Nanobody variants against a DUF721 domain-containing protein

Target, DUF721 domain-containing protein: MQGMRDLLKKELGRSLQGLSELDRLQAAWPVACGRQLAERARITAFESGTVQIEAEDNVWLAQLLSMRAMLEVELAKIAAVKLSGIHFYLKSFRGDR

Starting nanobody, numbered sequentially along the chain: EVQLLESGGGEVQPGGSLRLSCAASGFDFRDYALSWYRQAPGKQREWVSTINAGGKTAYAESVKGRFTISRDNAKNTLYLQMSSLRAEDTAVYYCAKFNFSLGESGRVDEFEIYWGQGTLVTVKP

Co-folded model of the target and the binder:
Amino acid sequence: MQGMRDLLKKELGRSLQGLSELDRLQAAWPVACGRQLAERARITAFESGTVQIEAEDNVWLAQLLSMRAMLEVELAKIAAVKLSGIHFYLKSFRGDR
Amino acid sequence: EVQLLESGGGEVQPGGSLRLSCAASGFDFRDYALSWYRQAPGKQREWVSTINAGGKTAYAESVKGRFTISRDNAKNTLYLQMSSLRAEDTAVYYCAKFNFSLGESGRVDEFEIYWGQGTLVTVKP
């Protein structure tokens, strides 16, 4: 699985060259965080080098916070995007979608 | 002052069970999400499970179906019921309290994790 994941990361980076930075990050998200988190959190915006991630609720937010440094490295690598940081927020607080 | 004190660790055979407890004080326990983390020798601390104030739970994939997090708000105590233990579960287990604030649009502005001292769980090979 690790070798396959590395290959998928490389192939995704090549395939994503023509997309916006946000689109590239969103395509990379399931590979970077895994299926469990991708079902419970999504990338909603990318502004000034900072990716914004919405967590379904505070239990999944806790896991995301513990993985913050790893996610920054993996997302930047897979999406071929320079990241300055990640901002997290809760889906239910927004209420609009 | 936030204090978290873990207990219940020990040696156990593969397939065995243990129940960890975390006695909490210094904050209004019922209002906060609480988590278990673990750190195996030579490895980074990793998330195990979280329970929020409303009782909703989440688990790391590696422990799902084997571990159960729970809380007793009357006793200000967090629990981790561990069953079907494996050698890979050997670690120091930590209780953690998340403290974060939400800014505009529900963004997490700052967060802090308060840690207990840990309790050692050893699953014999």

All structures and binding effects here come from a model, and experiments might show otherwise.

The first variant carries N52D in CDR2, where Asn52 hydrogen-bonds to target Asn58 and rests against target Val59. It is predicted to bind better than the starting design and becomes the reference, on which further edits are made. Asp52 keeps the Val59 contact without the hydrogen bond, and binder Phe98 now reaches target Ser66. These shifts do not clearly explain the gain.

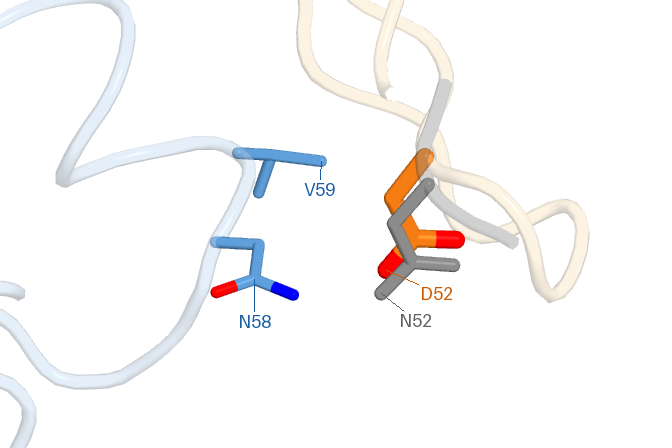
N52D beside target Asn58 and Val59, with the old side chain gray, the new one orange and target residues blue. Here and below, any dashes link polar atoms that lie close in one sampled model; only those that persist from model to model count as bonds in the text.

G106Y replaces a CDR3 glycine whose backbone hydrogen-bonds to that of target Leu90. The edit is predicted to destabilize the complex severely. The model cannot place this variant reliably, but a ring may not fit where the backbones run so close.

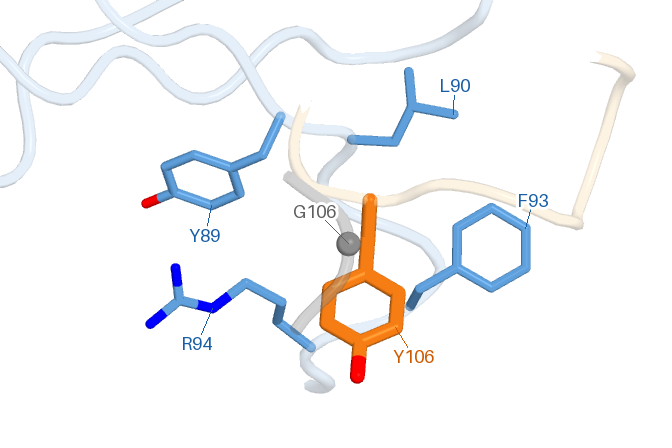
G106Y with target Tyr89, Leu90 and Phe93.

F100R changes the CDR3 ring that lies against target Leu61. Predicted binding is far worse, and no dependable pose emerges. A charged side chain is probably a poor partner for that leucine.

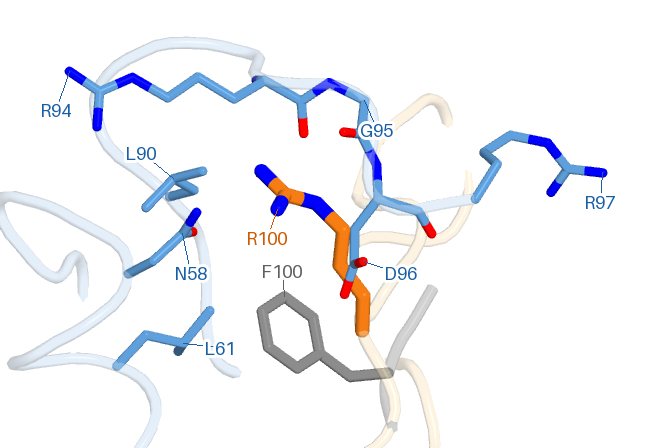
F100R laid onto the reference pose, near target Asn58, Leu61 and Leu90.

T50V/V108F alters Thr50, which touches target Val59, and Val108, which contacts target Leu61 and Phe88 and pairs with the Phe88 backbone. Together the edits are predicted to impair binding greatly. The pose is uncertain. Crowding by Phe108 is plausible, though neither edit is tested alone.

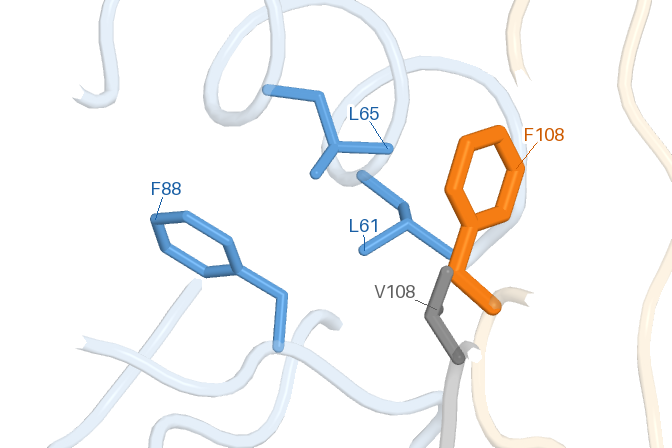
V108F among target Leu61, Leu65 and Phe88.

A58I enlarges a CDR2 alanine that sits against target Val59 and Trp60. This variant is predicted to bind worse. Ile58 has the same partners, while binder Phe98 loses target Leu65, so the added bulk may shift the nanobody on the helix.

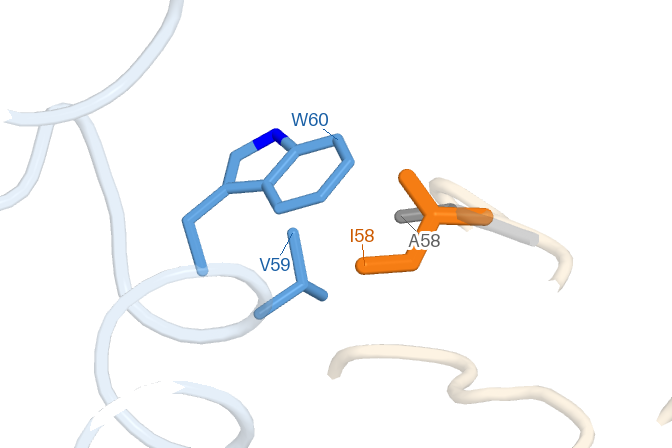
A58I against target Val59 and Trp60.

S101N/G106Y edits Ser101, which only grazes target Asp96, along with the glycine paired to target Leu90. A large destabilization of the complex is predicted, with no trustworthy pose. G106Y alone has a similar effect, so little can be learned about Asn101.

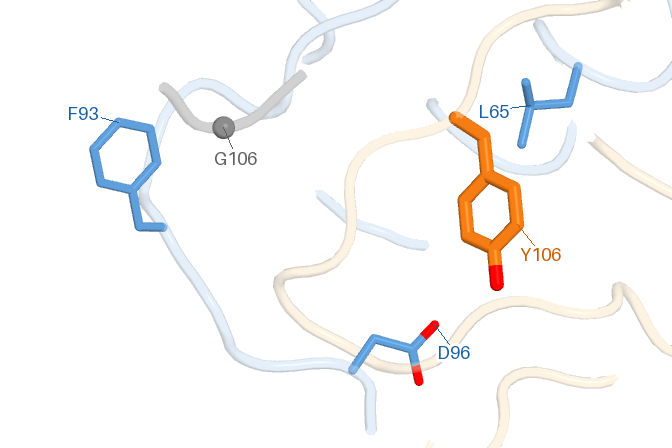
G106Y overlaid on the reference pose, with target Leu65, Phe93 and Asp96.

In T50L/F100D, the replaced residues touch target Val59 and Leu61, respectively. The variant is predicted to bind much worse. Its placement is unresolved. Charge at position 100 may again be the trouble, but the larger Leu50 could also contribute.

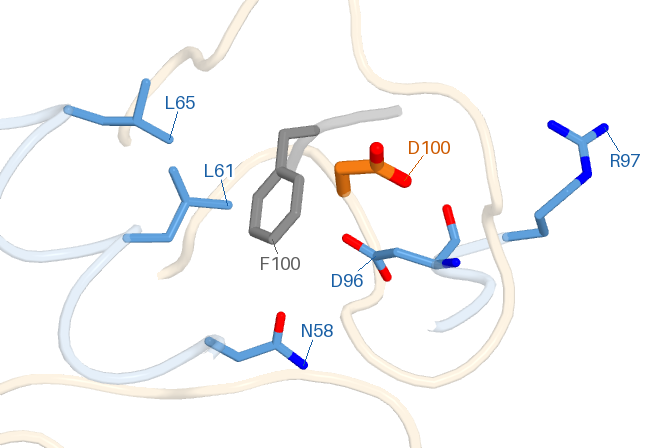
F100D set onto the reference pose, near target Asn58, Leu61 and Leu65.

F100I/D109E changes Phe100, on target Leu61, and Asp109, which has no lasting target contact. The pair is predicted to improve binding and joins N52D in the reference. Ile100 touches both target Leu61 and Leu65, binder Phe98 gives up Leu65, and Glu109 finds no steady partner. A branched hydrocarbon may fit the leucines well, although the edits' effects are not separated.

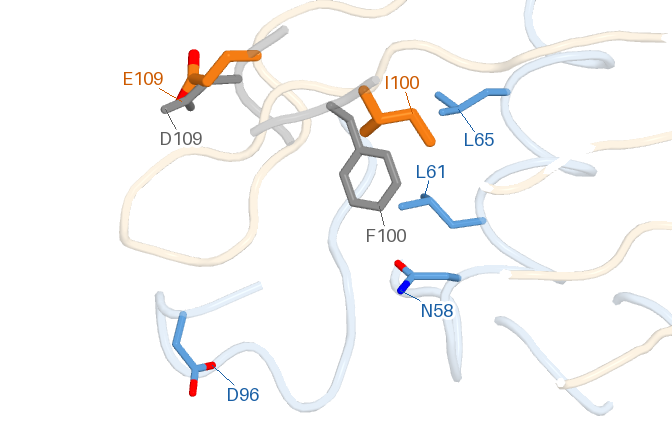
F100I/D109E with target Asn58, Leu61 and Leu65.

G106L/F111N replaces the glycine bonded to target Leu90 and the CDR3 ring resting on target Leu65. The complex is predicted to be strongly destabilized. With no reliable structure, crowding at 106 and lost hydrophobic contact at 111 are only possible causes.

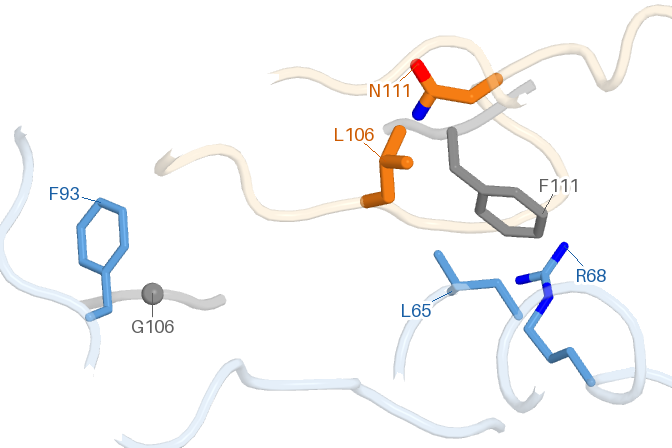
G106L/F111N laid onto the reference pose, with target Leu65, Arg68 and Phe93.

I100Y/G106W puts aromatic rings in place of Ile100, on target Leu61 and Leu65, and Gly106, paired with target Leu90. The model predicts badly impaired binding and settles on no clear pose. This resembles the other bulky replacements of Gly106, leaving the effect of Tyr100 unknown.

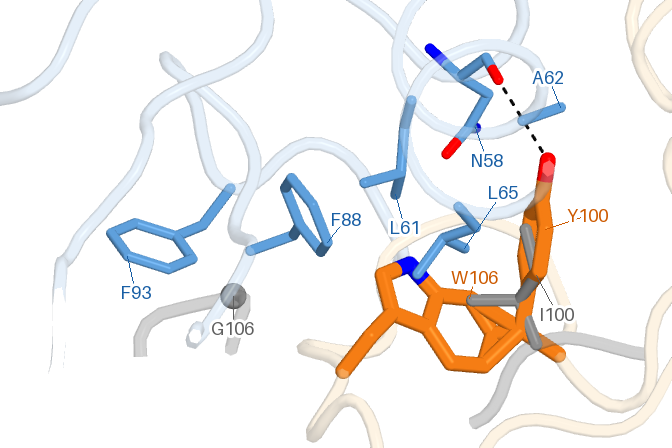
I100Y/G106W with target Leu61, Leu65, Phe88 and Phe93.

L102Y edits a CDR3 leucine that contacts target Leu90 and Phe93. Predicted binding is essentially unchanged, and the reference keeps leucine. Tyr102 holds both partners and adds target Leu61, which binder Ile100 loses. Target Leu65 meanwhile trades binder Val108 for Phe98. The packing seems to be redistributed with no net gain.

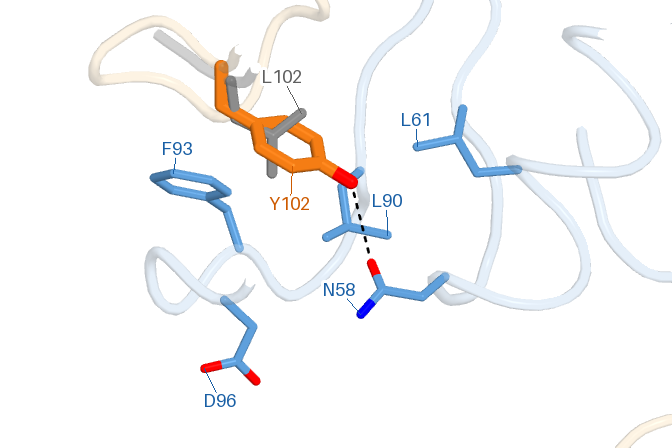
L102Y near target Leu61, Leu90 and Phe93.

A33I lengthens a CDR1 alanine that makes no steady contact with the target. The edit is predicted to stabilize the complex greatly and is carried into the reference. Ile33 reaches target Asn58, and the binder's framework Tyr37 gains a hydrogen bond to target Gln63. Isoleucine probably fills space that alanine leaves open.

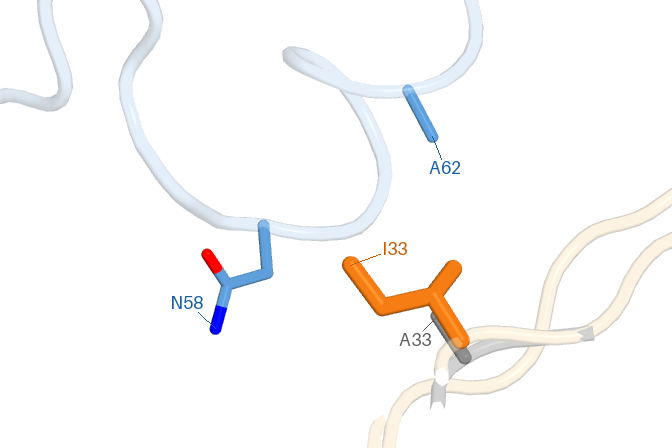
A33I beside target Asn58 and Ala62.

F111I replaces a ring that, in the current reference, lies against target Leu65 and Arg68. The variant is predicted to bind worse. Ile111 retains only Leu65, suggesting that it takes the ring's reach to cover both.

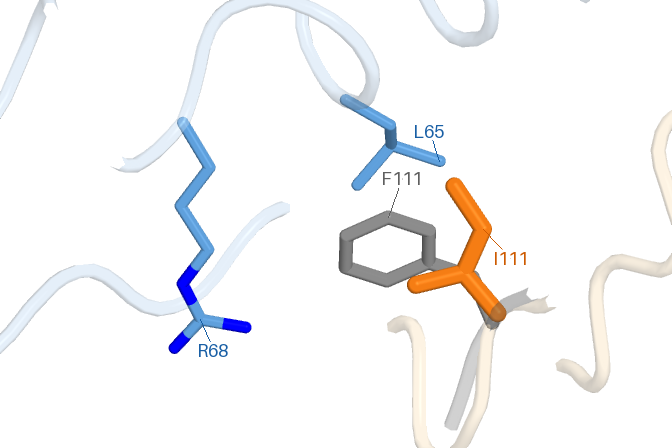
F111I with target Leu65 and Arg68.

L102G/V108I changes Leu102, now on target Phe93, and Val108, which touches target Leu61, Leu65 and Phe88 and bonds to the Phe88 backbone. Binding is predicted to be heavily impaired. Gly102 has no stable contact, Ile108 keeps all of valine's interactions, and binder Lys56 gains target Val59. Losing the leucine is the likelier cause, though extra bulk at 108 cannot be excluded.

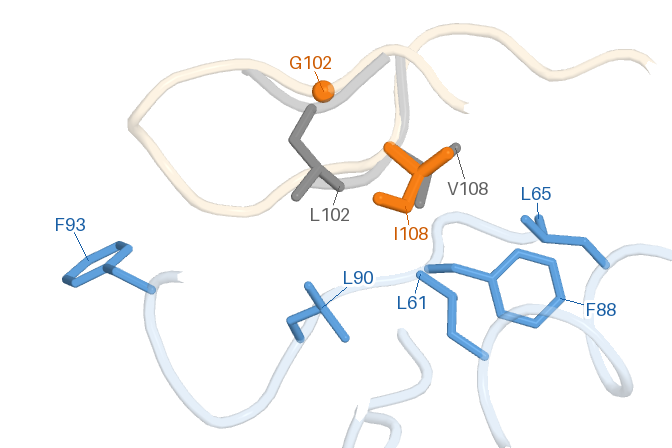
L102G/V108I with target Leu61, Leu65, Phe88 and Phe93.

F111G removes the side chain that spans target Leu65 and Arg68. This is predicted to destabilize the complex. Gly111 hardly reaches Leu65, and binder Val108 loses that residue too. Binder Leu102 regains target Leu90, apparently without making up for the missing ring.

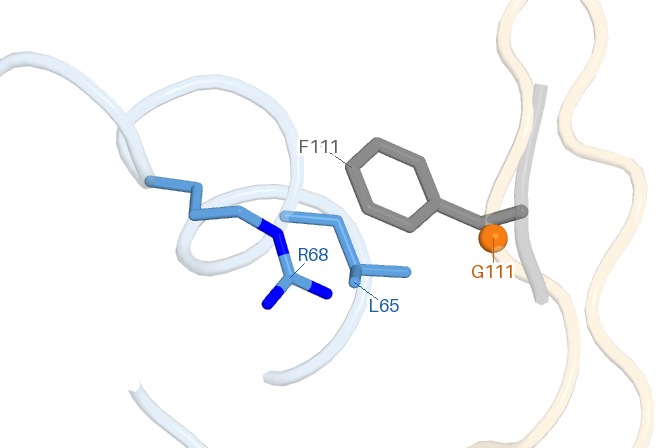
F111G beside target Leu65 and Arg68.

I33N puts an amide in place of the isoleucine resting on target Asn58. The prediction is for much worse binding. Asn33 hydrogen-bonds to the Asn58 backbone and binder Leu102 picks up target Leu90, but binder Tyr37 loses its bond to target Gln63. Nonpolar packing seems worth more here than a hydrogen bond, perhaps because the amide must shed water to form it.

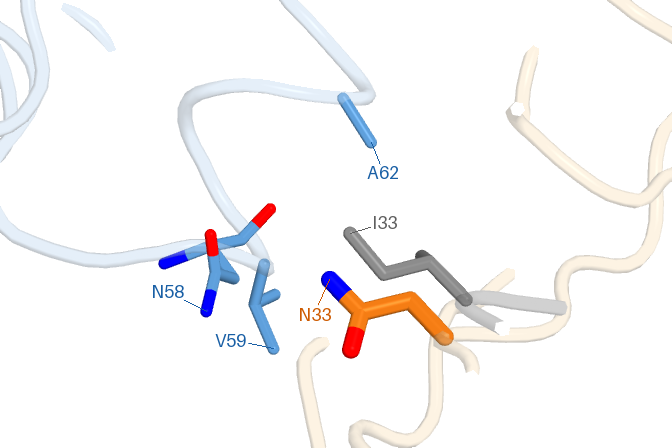
I33N with target Asn58, Val59 and Ala62.

V108I/F111K alters the valine on target Leu61, Leu65 and Phe88, and the ring on target Leu65 and Arg68. The edits are predicted to destabilize the complex sharply. Lys111 still touches Leu65 but brings a positive charge near Arg68, and Ile108 loses Leu65. Binder Ile100 leaves target Leu61, and the bonds from binder Tyr37 and Gly106 to target Gln63 and Leu90 disappear. Charge repulsion may drive this, but both variants containing V108I fare very poorly, so that edit may share the blame.

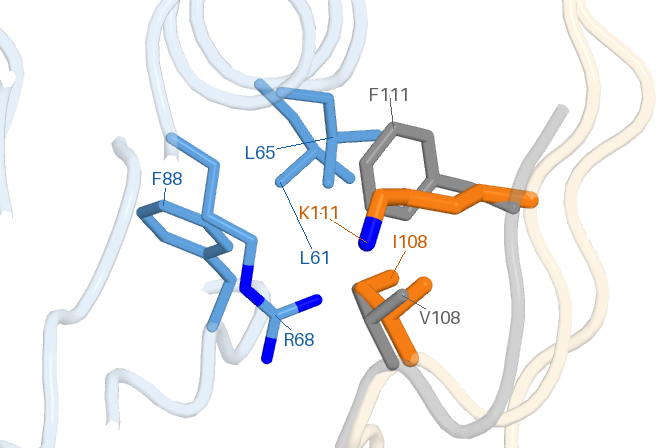
V108I/F111K among target Leu61, Leu65, Arg68 and Phe88.

G106A adds a methyl group to the glycine paired with target Leu90. It is predicted to impair binding. Ala106 keeps the backbone bond and also packs against Leu90, so the contacts do not explain the loss. Glycine may allow a loop shape that alanine strains and larger residues disrupt.

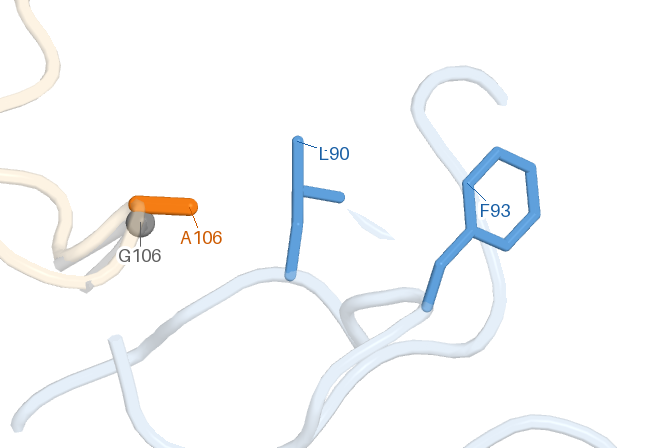
G106A near target Leu90 and Phe93.

F98W enlarges the CDR3 ring lying on target Ala62 and Ser66. The variant is predicted to bind about as well as the reference, which stays in place. Trp98 adds target Leu65 and binder Lys56 gains target Val59, while binder Tyr37 loses its bond to target Gln63 and binder Ile113 leaves target Ser66. The gains and losses appear to cancel.

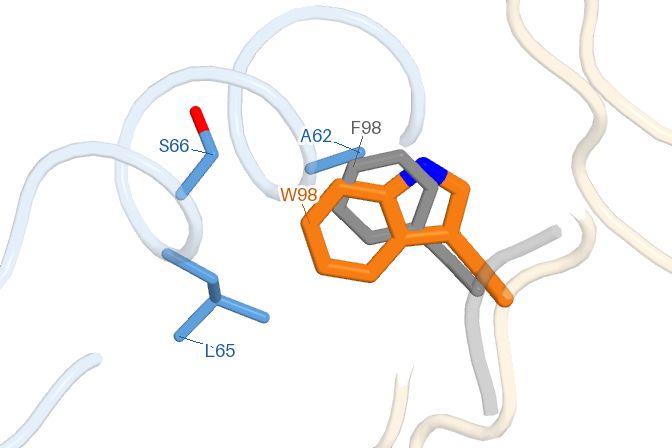
F98W with target Ala62, Leu65 and Ser66.

The best design overall is A33I/N52D/F100I/D109E, predicted to bind far better than the starting nanobody through a confidently modelled interface.

Final sequence: EVQLLESGGGEVQPGGSLRLSCAASGFDFRDYILSWYRQAPGKQREWVSTIDAGGKTAYAESVKGRFTISRDNAKNTLYLQMSSLRAEDTAVYYCAKFNISLGESGRVEEFEIYWGQGTLVTVKP

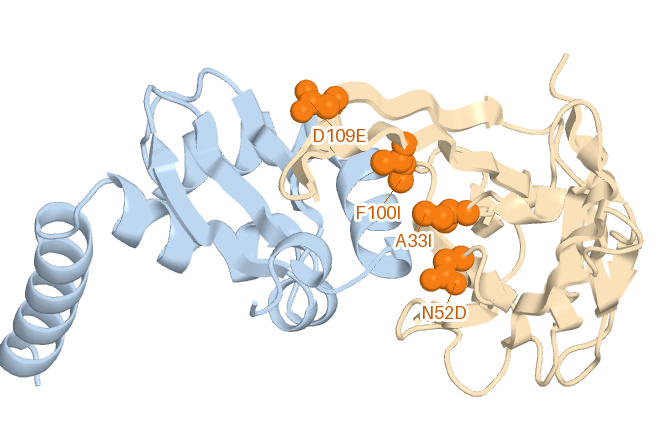
The whole final complex, with the target pale blue, the binder pale orange and the side chains of A33I/N52D/F100I/D109E as orange spheres.

The predictions favor a binder that covers the target helix from Asn58 to Arg68 with well-sized nonpolar side chains. On the binder, that means isoleucine at 33 against target Asn58, a hydrophobic residue such as isoleucine at 100 against target Leu61 and Leu65, and phenylalanine at 111 across target Leu65 and Arg68. Phenylalanine and tryptophan serve about equally at 98. CDR2 does better with aspartate than asparagine at 52, and with alanine than isoleucine at 58. Around these positions, the final model has a salt bridge from binder Lys56 to target Asp57 and hydrogen bonds from binder Tyr37 to target Gln63 and Ser66.

Along the target strand, the predictions favor keeping binder Gly106 and Val108, whose backbones pair with target Leu90 and Phe88, with leucine or tyrosine at 102 to cover nearby target Phe93. They disfavor every side chain tried at 106, arginine at 100, asparagine at 33 and smaller residues at 111. Aspartate at 100, lysine at 111, glycine at 102, larger residues at 108 and replacements of Thr50 also look unfavorable, though that evidence comes only from paired edits.